# Shaping a minibinder to a CheW-like domain

A leucine on a β-strand, directly after an arginine, marks this site on a CheW-like domain-containing protein from an unclassified Oleiphilus. Hydrophobic side chains and a few charged ones surround it. Every structure and outcome here came from computer prediction, with nothing measured at the bench.

Target sequence, possibly one domain of the protein: MSGEVAHSFEALRNLAKKSAQFAVGLPAQDEAVEYFSGIGFSFAGLQLVAELGTVAELLDVPKYTIIPGVKPWVLGVSNIRGRLIPIIDLARYFGLKTEKARARERRILVVEQGDILSGLMVDSVQGMQHFERSTLKTATTVQIPQSIVSLVDGAFERDERDWLVFDAKRLVSDDQFSRVSLTQN

Starting binder, 67 residues: SDDDLSLDELIRKMKEGKERGEPPEYLRSLFRRVQRKIAENEELDDDSLERLIRYLYQNDLLFLFFR

Predicted structure:
Amino acid sequence: MSGEVAHSFEALRNLAKKSAQFAVGLPAQDEAVEYFSGIGFSFAGLQLVAELGTVAELLDVPKYTIIPGVKPWVLGVSNIRGRLIPIIDLARYFGLKTEKARARERRILVVEQGDILSGLMVDSVQGMQHFERSTLKTATTVQIPQSIVSLVDGAFERDERDWLVFDAKRLVSDDQFSRVSLTQN
Amino acid sequence: SDDDLSLDELIRKMKEGKERGEPPEYLRSLFRRVQRKIAENEELDDDSLERLIRYLYQNDLLFLFFR
Repeated sequence: MSGEVAHSFEALRNLAKKSAQFAVGLPAQDEAVEYFSGIGFSFAGLQLVAELGTVAELLDVPKYTIIPGVKPWVLGVSNIRGRLIPIIDLARYFGLKTEKARARERRILVVEQGDILSGLMVDSVQGMQHFERSTLKTATTVQIPQSIVSLVDGAFERDERDWLVFDAKRLVSDDQFSRVSLTQN
Repeated sequence: SDDDLSLDELIRKMKEGKERGEPPEYLRSLFRRVQRKIAENEELDDDSLERLIRYLYQNDLLFLFFR
């Protein structure tokens, strides 16, 4: 009797925890269509999208001041409305070529991490994209360069083309992203 | 608690802090005050920006733009 009651009580307690956890997170949310909204952009022949909360601003490529002694993917620093923002050649950062894009089509995606802003130069911007989150797929026929594959969180298909979900916040948080000096220091 | 230090004084404090081995968080807090002072004074001209960048480079502080 007491052992059976103890097991039954434990089972009910576990079910209540699962029900509370499930109720907080799921049934009403599953009935609403959840959308991924992001900025569509291209670099090095890839079509990508960054979730809207990760891109703080889109800019034309600004005048920037050259930094001595840094990696070639660091183009310089620009003073944008009192904010000092490093300008990064995204394709060069990943070891990819950018030479087929017209310079006038290039734009800057400003990505914020904490108090730090980074300007990512891309080959073009296609503007806002919206996808149903449930259609995110983890397999794609797009050949993804090895240097970026860890930053691709999946793909959305539209009009027989895949949009690679690019995690810009993880990029700018990567220790390699901050290692800009050419010196042994 | 208000930052009345000049831009030059903040930059000097960053150099001295690095020489003393202060943690990166200390250096970042000073750099944030540099950024705020630049924003409050509206614009930093190109010559002043170049001098700041050269100073940070010479003192191995360029990482402050990124982390």

Binder helices 2, 3 and 4 faced the site, with I38, L49 and F65 meeting that leucine, target L84. Each mutant carried several substitutions and was compared with the baseline, the best design up to that point. Substitutions always refer to the binder.

## The strand around target L84

Mutant 1, E42->I with L49->D, weakened the modelled interaction. No reliable binding arrangement emerged. Binder loop residue E42 had made no steady contact, whereas L49 in helix 3 had rested on target L84. Placing a charge against that leucine was probably costly.

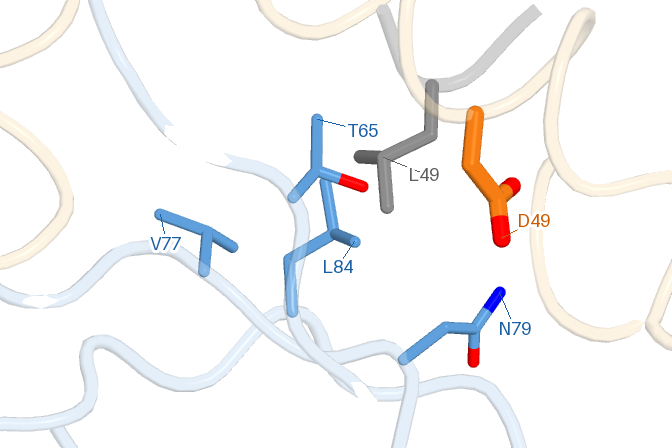
L49->D near target T65, V77, N79 and L84, with the old side chain gray, the new one orange and target residues blue, as in all close-ups. The close-ups each come from a single predicted structure, whose polar contacts are dashed; only those that persist from model to model count as bonds in the text.

With L5->M, Q35->E and R54->M, the modelled interaction grew stronger, and mutant 2 became the baseline. In helix 2, Q35 had only grazed target G82 and L84; E35 formed a salt bridge with target R83 and a hydrogen bond to the L84 backbone. Binder M54 gained a contact with target P68, while position 5 still made none. Both charge pairing and added nonpolar packing may have helped.

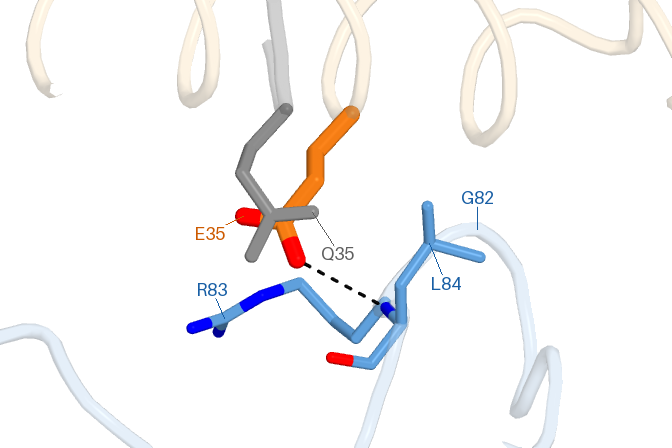
Q35->E beside target G82, R83 and L84.

## The binder's C-terminal end

Mutant 3 combined R32->A, L49->V and F66->M, and the modelled interaction became much weaker. The binder could not be placed reliably. Its R32 had paired with target D115, L49 had touched target T65 and L84, and F66 in helix 4 had covered target P86, S178 and V180. Losing a charge, some bulk and an aromatic ring together left several possible causes.

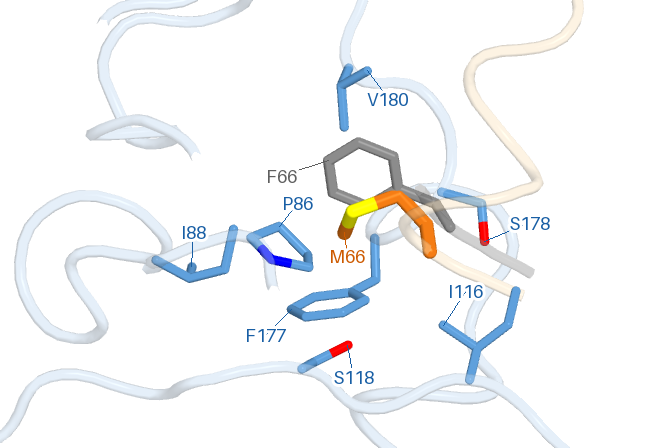
F66->M among target P86, I88, F177, S178 and V180.

L44->N, E50->K and F66->V also gave a weaker modelled interaction, with no dependable arrangement for mutant 4. Binder L44 and E50 had only brushed target N79 and T65, respectively. The likelier cause was position 66, where valine could hardly span the surface that phenylalanine had covered.

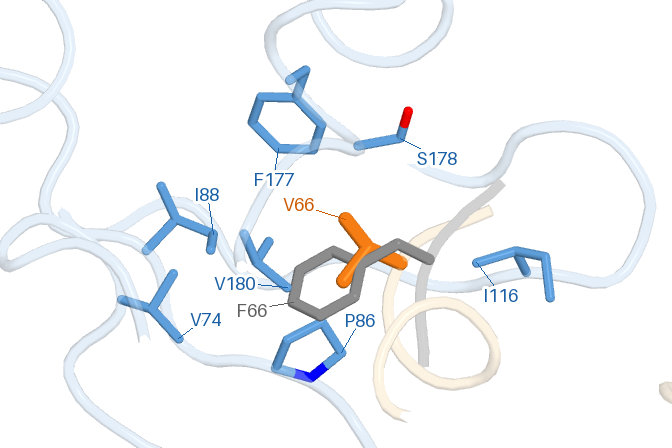
F66->V near target V74, P86, I88 and V180.

F65->I and R67->H strengthened the modelled interaction, making mutant 5 the baseline. Binder F65 had touched target V77, L84 and P86, while I65 kept only P86. At the binder's tip, R67 had made glancing contacts, but H67 settled against target I116, V172 and F177. It also hydrogen-bonded to target S118 and, through backbone, to S178. A compact polar ring may have suited this mixed surface better than a long charged chain.

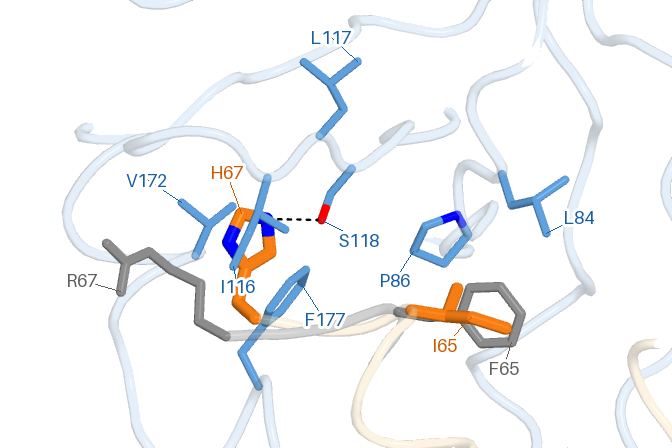
R67->H and F65->I with target L84, P86, I116, S118, V172 and F177.

## The central patch and the binder's periphery

In mutant 6, E35->N, L49->I and I65->L made the modelled interaction much weaker. Binder N35 lost the salt bridge to target R83 and the hydrogen bond to L84, presumably because it was neutral and shorter. Binder I49 kept target L84 but lost T65, and position 65 moved from target P86 to L84.

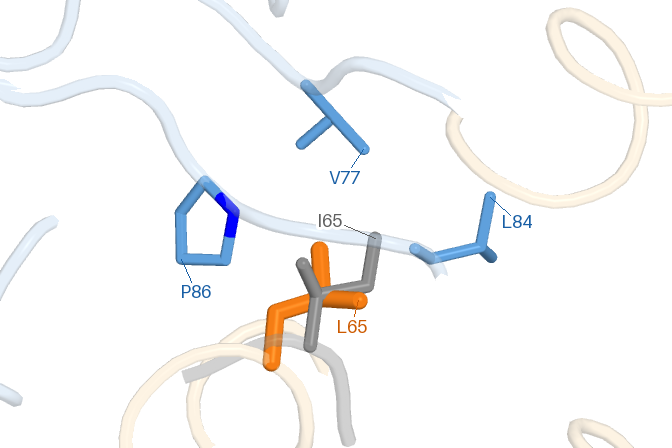
I65->L beside target V77, L84 and P86.

The modelled interaction strengthened with D2->W and M14->A, so mutant 7 became the baseline. Neither the N-terminal loop position nor the helix 1 position touched the target steadily, before or after. Binder I65 exchanged target P86 for V77, but the contacts did not explain the gain.

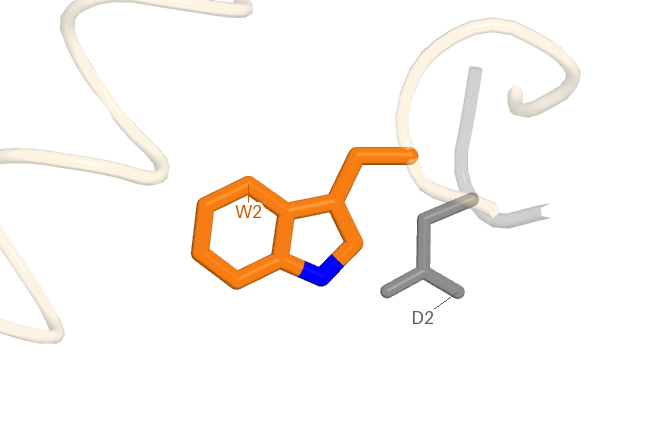
D2->W, with no target residue close enough to be drawn.

Mutant 8 carried R36->K, L49->I and L56->I, and its stronger modelled interaction made it the baseline. Binder I49 left target T65 and L84 for N79, while neighbouring I53 picked up both. I56 newly grazed target L84, and position 36 remained out of contact. Helix 3 may have seated better as a whole. L49->I had also appeared in the much weaker mutant 6, so its value could not be judged apart from its companions.

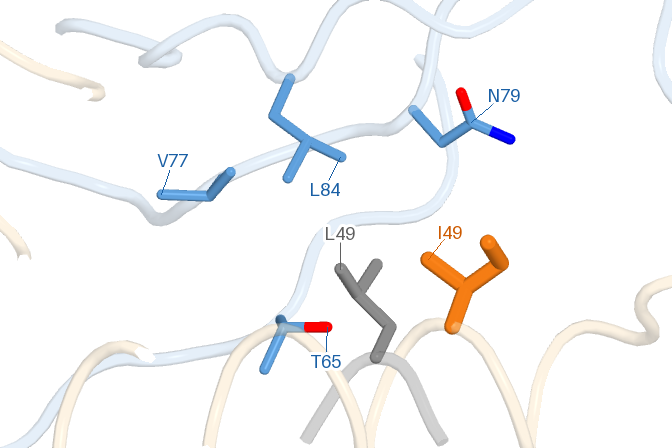
L49->I among target T65, V77, N79 and L84.

## Helices 2 and 3 across the site

F31->I with D46->E weakened the modelled interaction in mutant 9. At position 46 in helix 3, glutamate preserved aspartate's salt bridge to target K63. In helix 2, however, I31 lost the contact that F31 had made with target L84, suggesting that the ring's reach mattered.

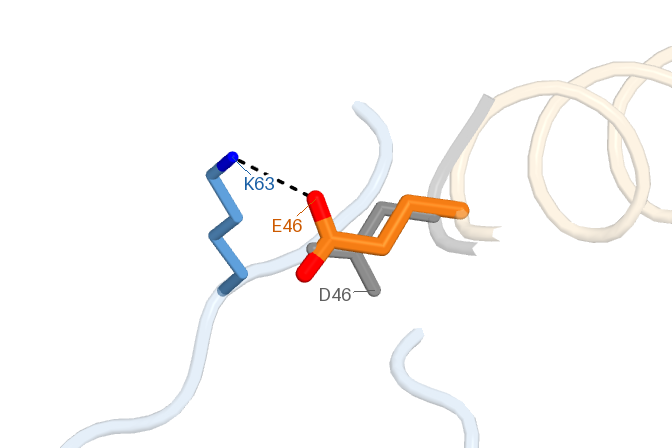
D46->E beside target K63.

A much weaker modelled interaction followed I38->S and M54->G in mutant 10. Binder I38 had lain against target G82 and L84, and M54 against target T65 and P68. Neither small replacement kept a steady contact, and the binder shifted position. Lost nonpolar surface was the likely cause, although glycine may also have loosened helix 3.

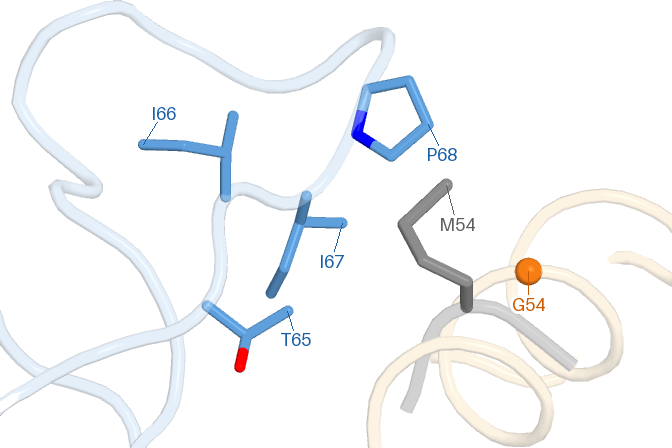
M54->G near target T65, I66, I67 and P68.

Mutant 11 brought together F31->A, E35->Q and I38->L, greatly weakening the modelled interaction. Binder A31 no longer reached target L84, and L38 kept L84 but lost G82. Q35 retained the hydrogen bond to the target L84 backbone but not the salt bridge to R83. As with asparagine, an amide appeared to be an incomplete replacement for the acid.

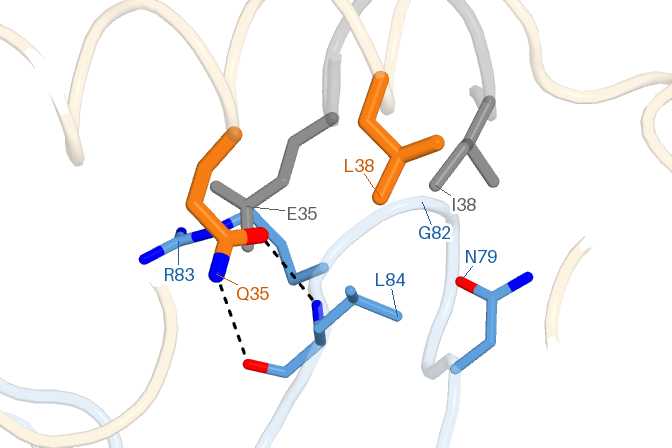
E35->Q and I38->L with target N79, G82, R83 and L84.

With E50->Q, I53->V and I65->F, the modelled interaction of mutant 12 fell sharply. Binder position 50 still touched target T65. The shorter V53 kept T65 and gained target I67, but lost V77 and L84. Binder F65 added target P86 to the V77 and L84 contacts of I65. That extra contact evidently did not offset the other changes, perhaps chiefly the thinner packing at 53.

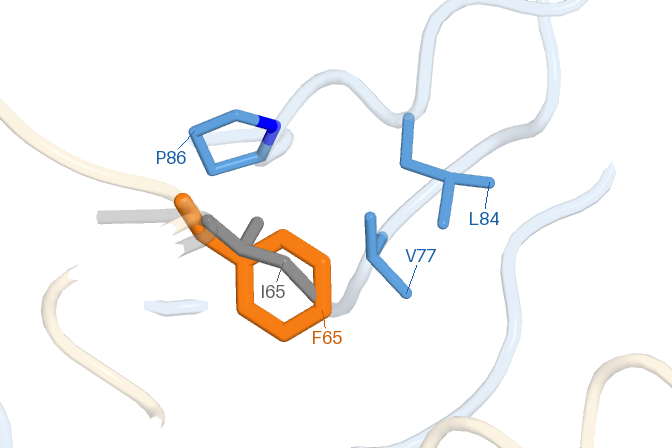
I65->F against target V77, L84 and P86.

## The charged rim and the loop around target I67

F31->Y and D46->H left mutant 13 with a far weaker modelled interaction. Binder H46 stayed against target K63 without aspartate's salt bridge. Y31 only skimmed target L84, possibly because its hydroxyl suited the nonpolar surroundings poorly. Binder E35 also lost its hydrogen bond to the target backbone.

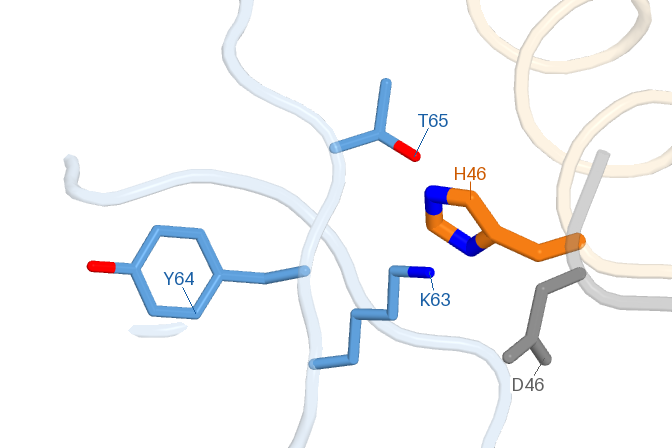
D46->H near target K63, Y64 and T65.

The modelled interaction weakened greatly in mutant 14, which paired R32->V with L62->N. Binder R32 had formed a salt bridge with target D115, despite lying near the like-charged R83. L62 in helix 4 had rested on target I67. Neither replacement held a steady contact, so an ion pair and a hydrophobic contact disappeared together.

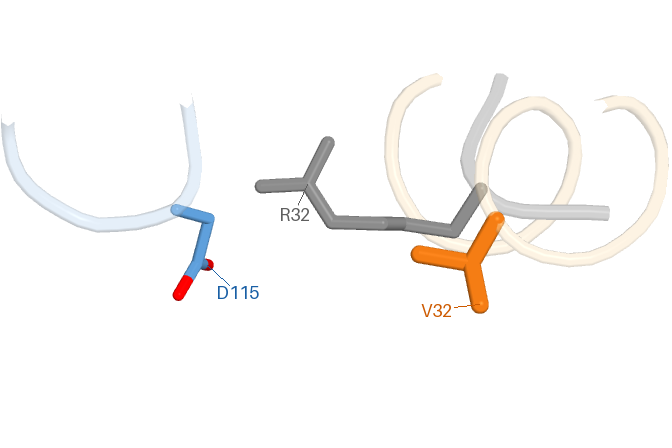
R32->V beside target D115.

Mutant 15, E50->L with I53->Y, gave a much weaker modelled interaction and no trustworthy placement. Binder E50 had touched target T65, and I53 had fitted among target T65, V77 and L84. Tyrosine was probably too bulky for a space that valine had seemed to underfill.

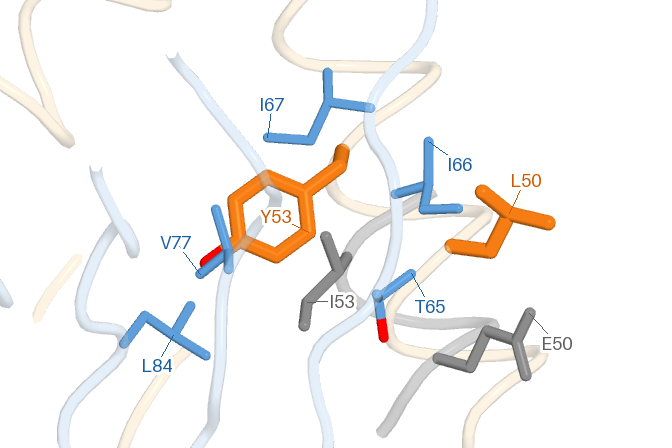
I53->Y and E50->L near target T65, I67, V77 and L84.

## What the site asks of a binder

The best design was mutant 8, which accumulated the substitutions of mutants 2, 5, 7 and 8. Its interface was confidently predicted, and its modelled interaction was far stronger than that of the starting binder.

Final sequence: SWDDMSLDELIRKAKEGKERGEPPEYLRSLFRRVEKKIAENEELDDDSIERLIMYIYQNDLLFLIFH

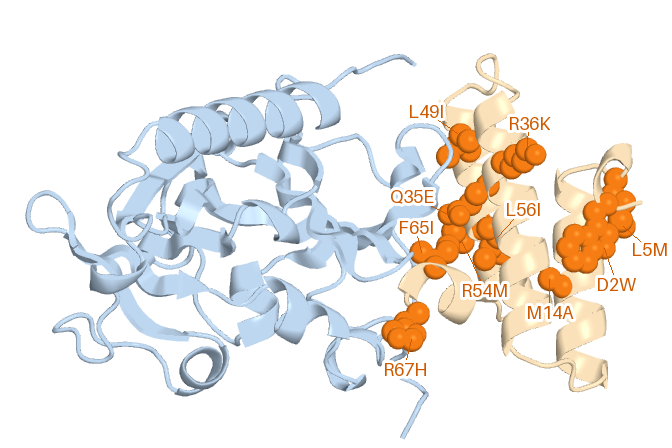
The final complex, with the target pale blue, the binder pale orange and side chains that differ from the start shown as orange spheres.

No substitution was tested alone, so preferences at single positions remained inferences. The predictions favored a closely fitted hydrophobic centre, with binder F31, I38, I53 and I65 around target L84, the latter two also meeting V77. Binder M54, Y57 and L62 covered the target loop from T65 to P68. Aromatic F66 spanned target V74, V77, P86 and V180, and H67 lay against target I116 and S178.

Around this centre, the predictions favored complementary charges: binder E35 for target R83, an acid at 46 for target K63, and R32 for target D115. They disfavored designs that neutralized those pairs, put a charge at binder position 49, placed small or polar side chains at 38 and 62, stripped the side chain from 54, replaced phenylalanine at 31 or 66, or changed the size of I53.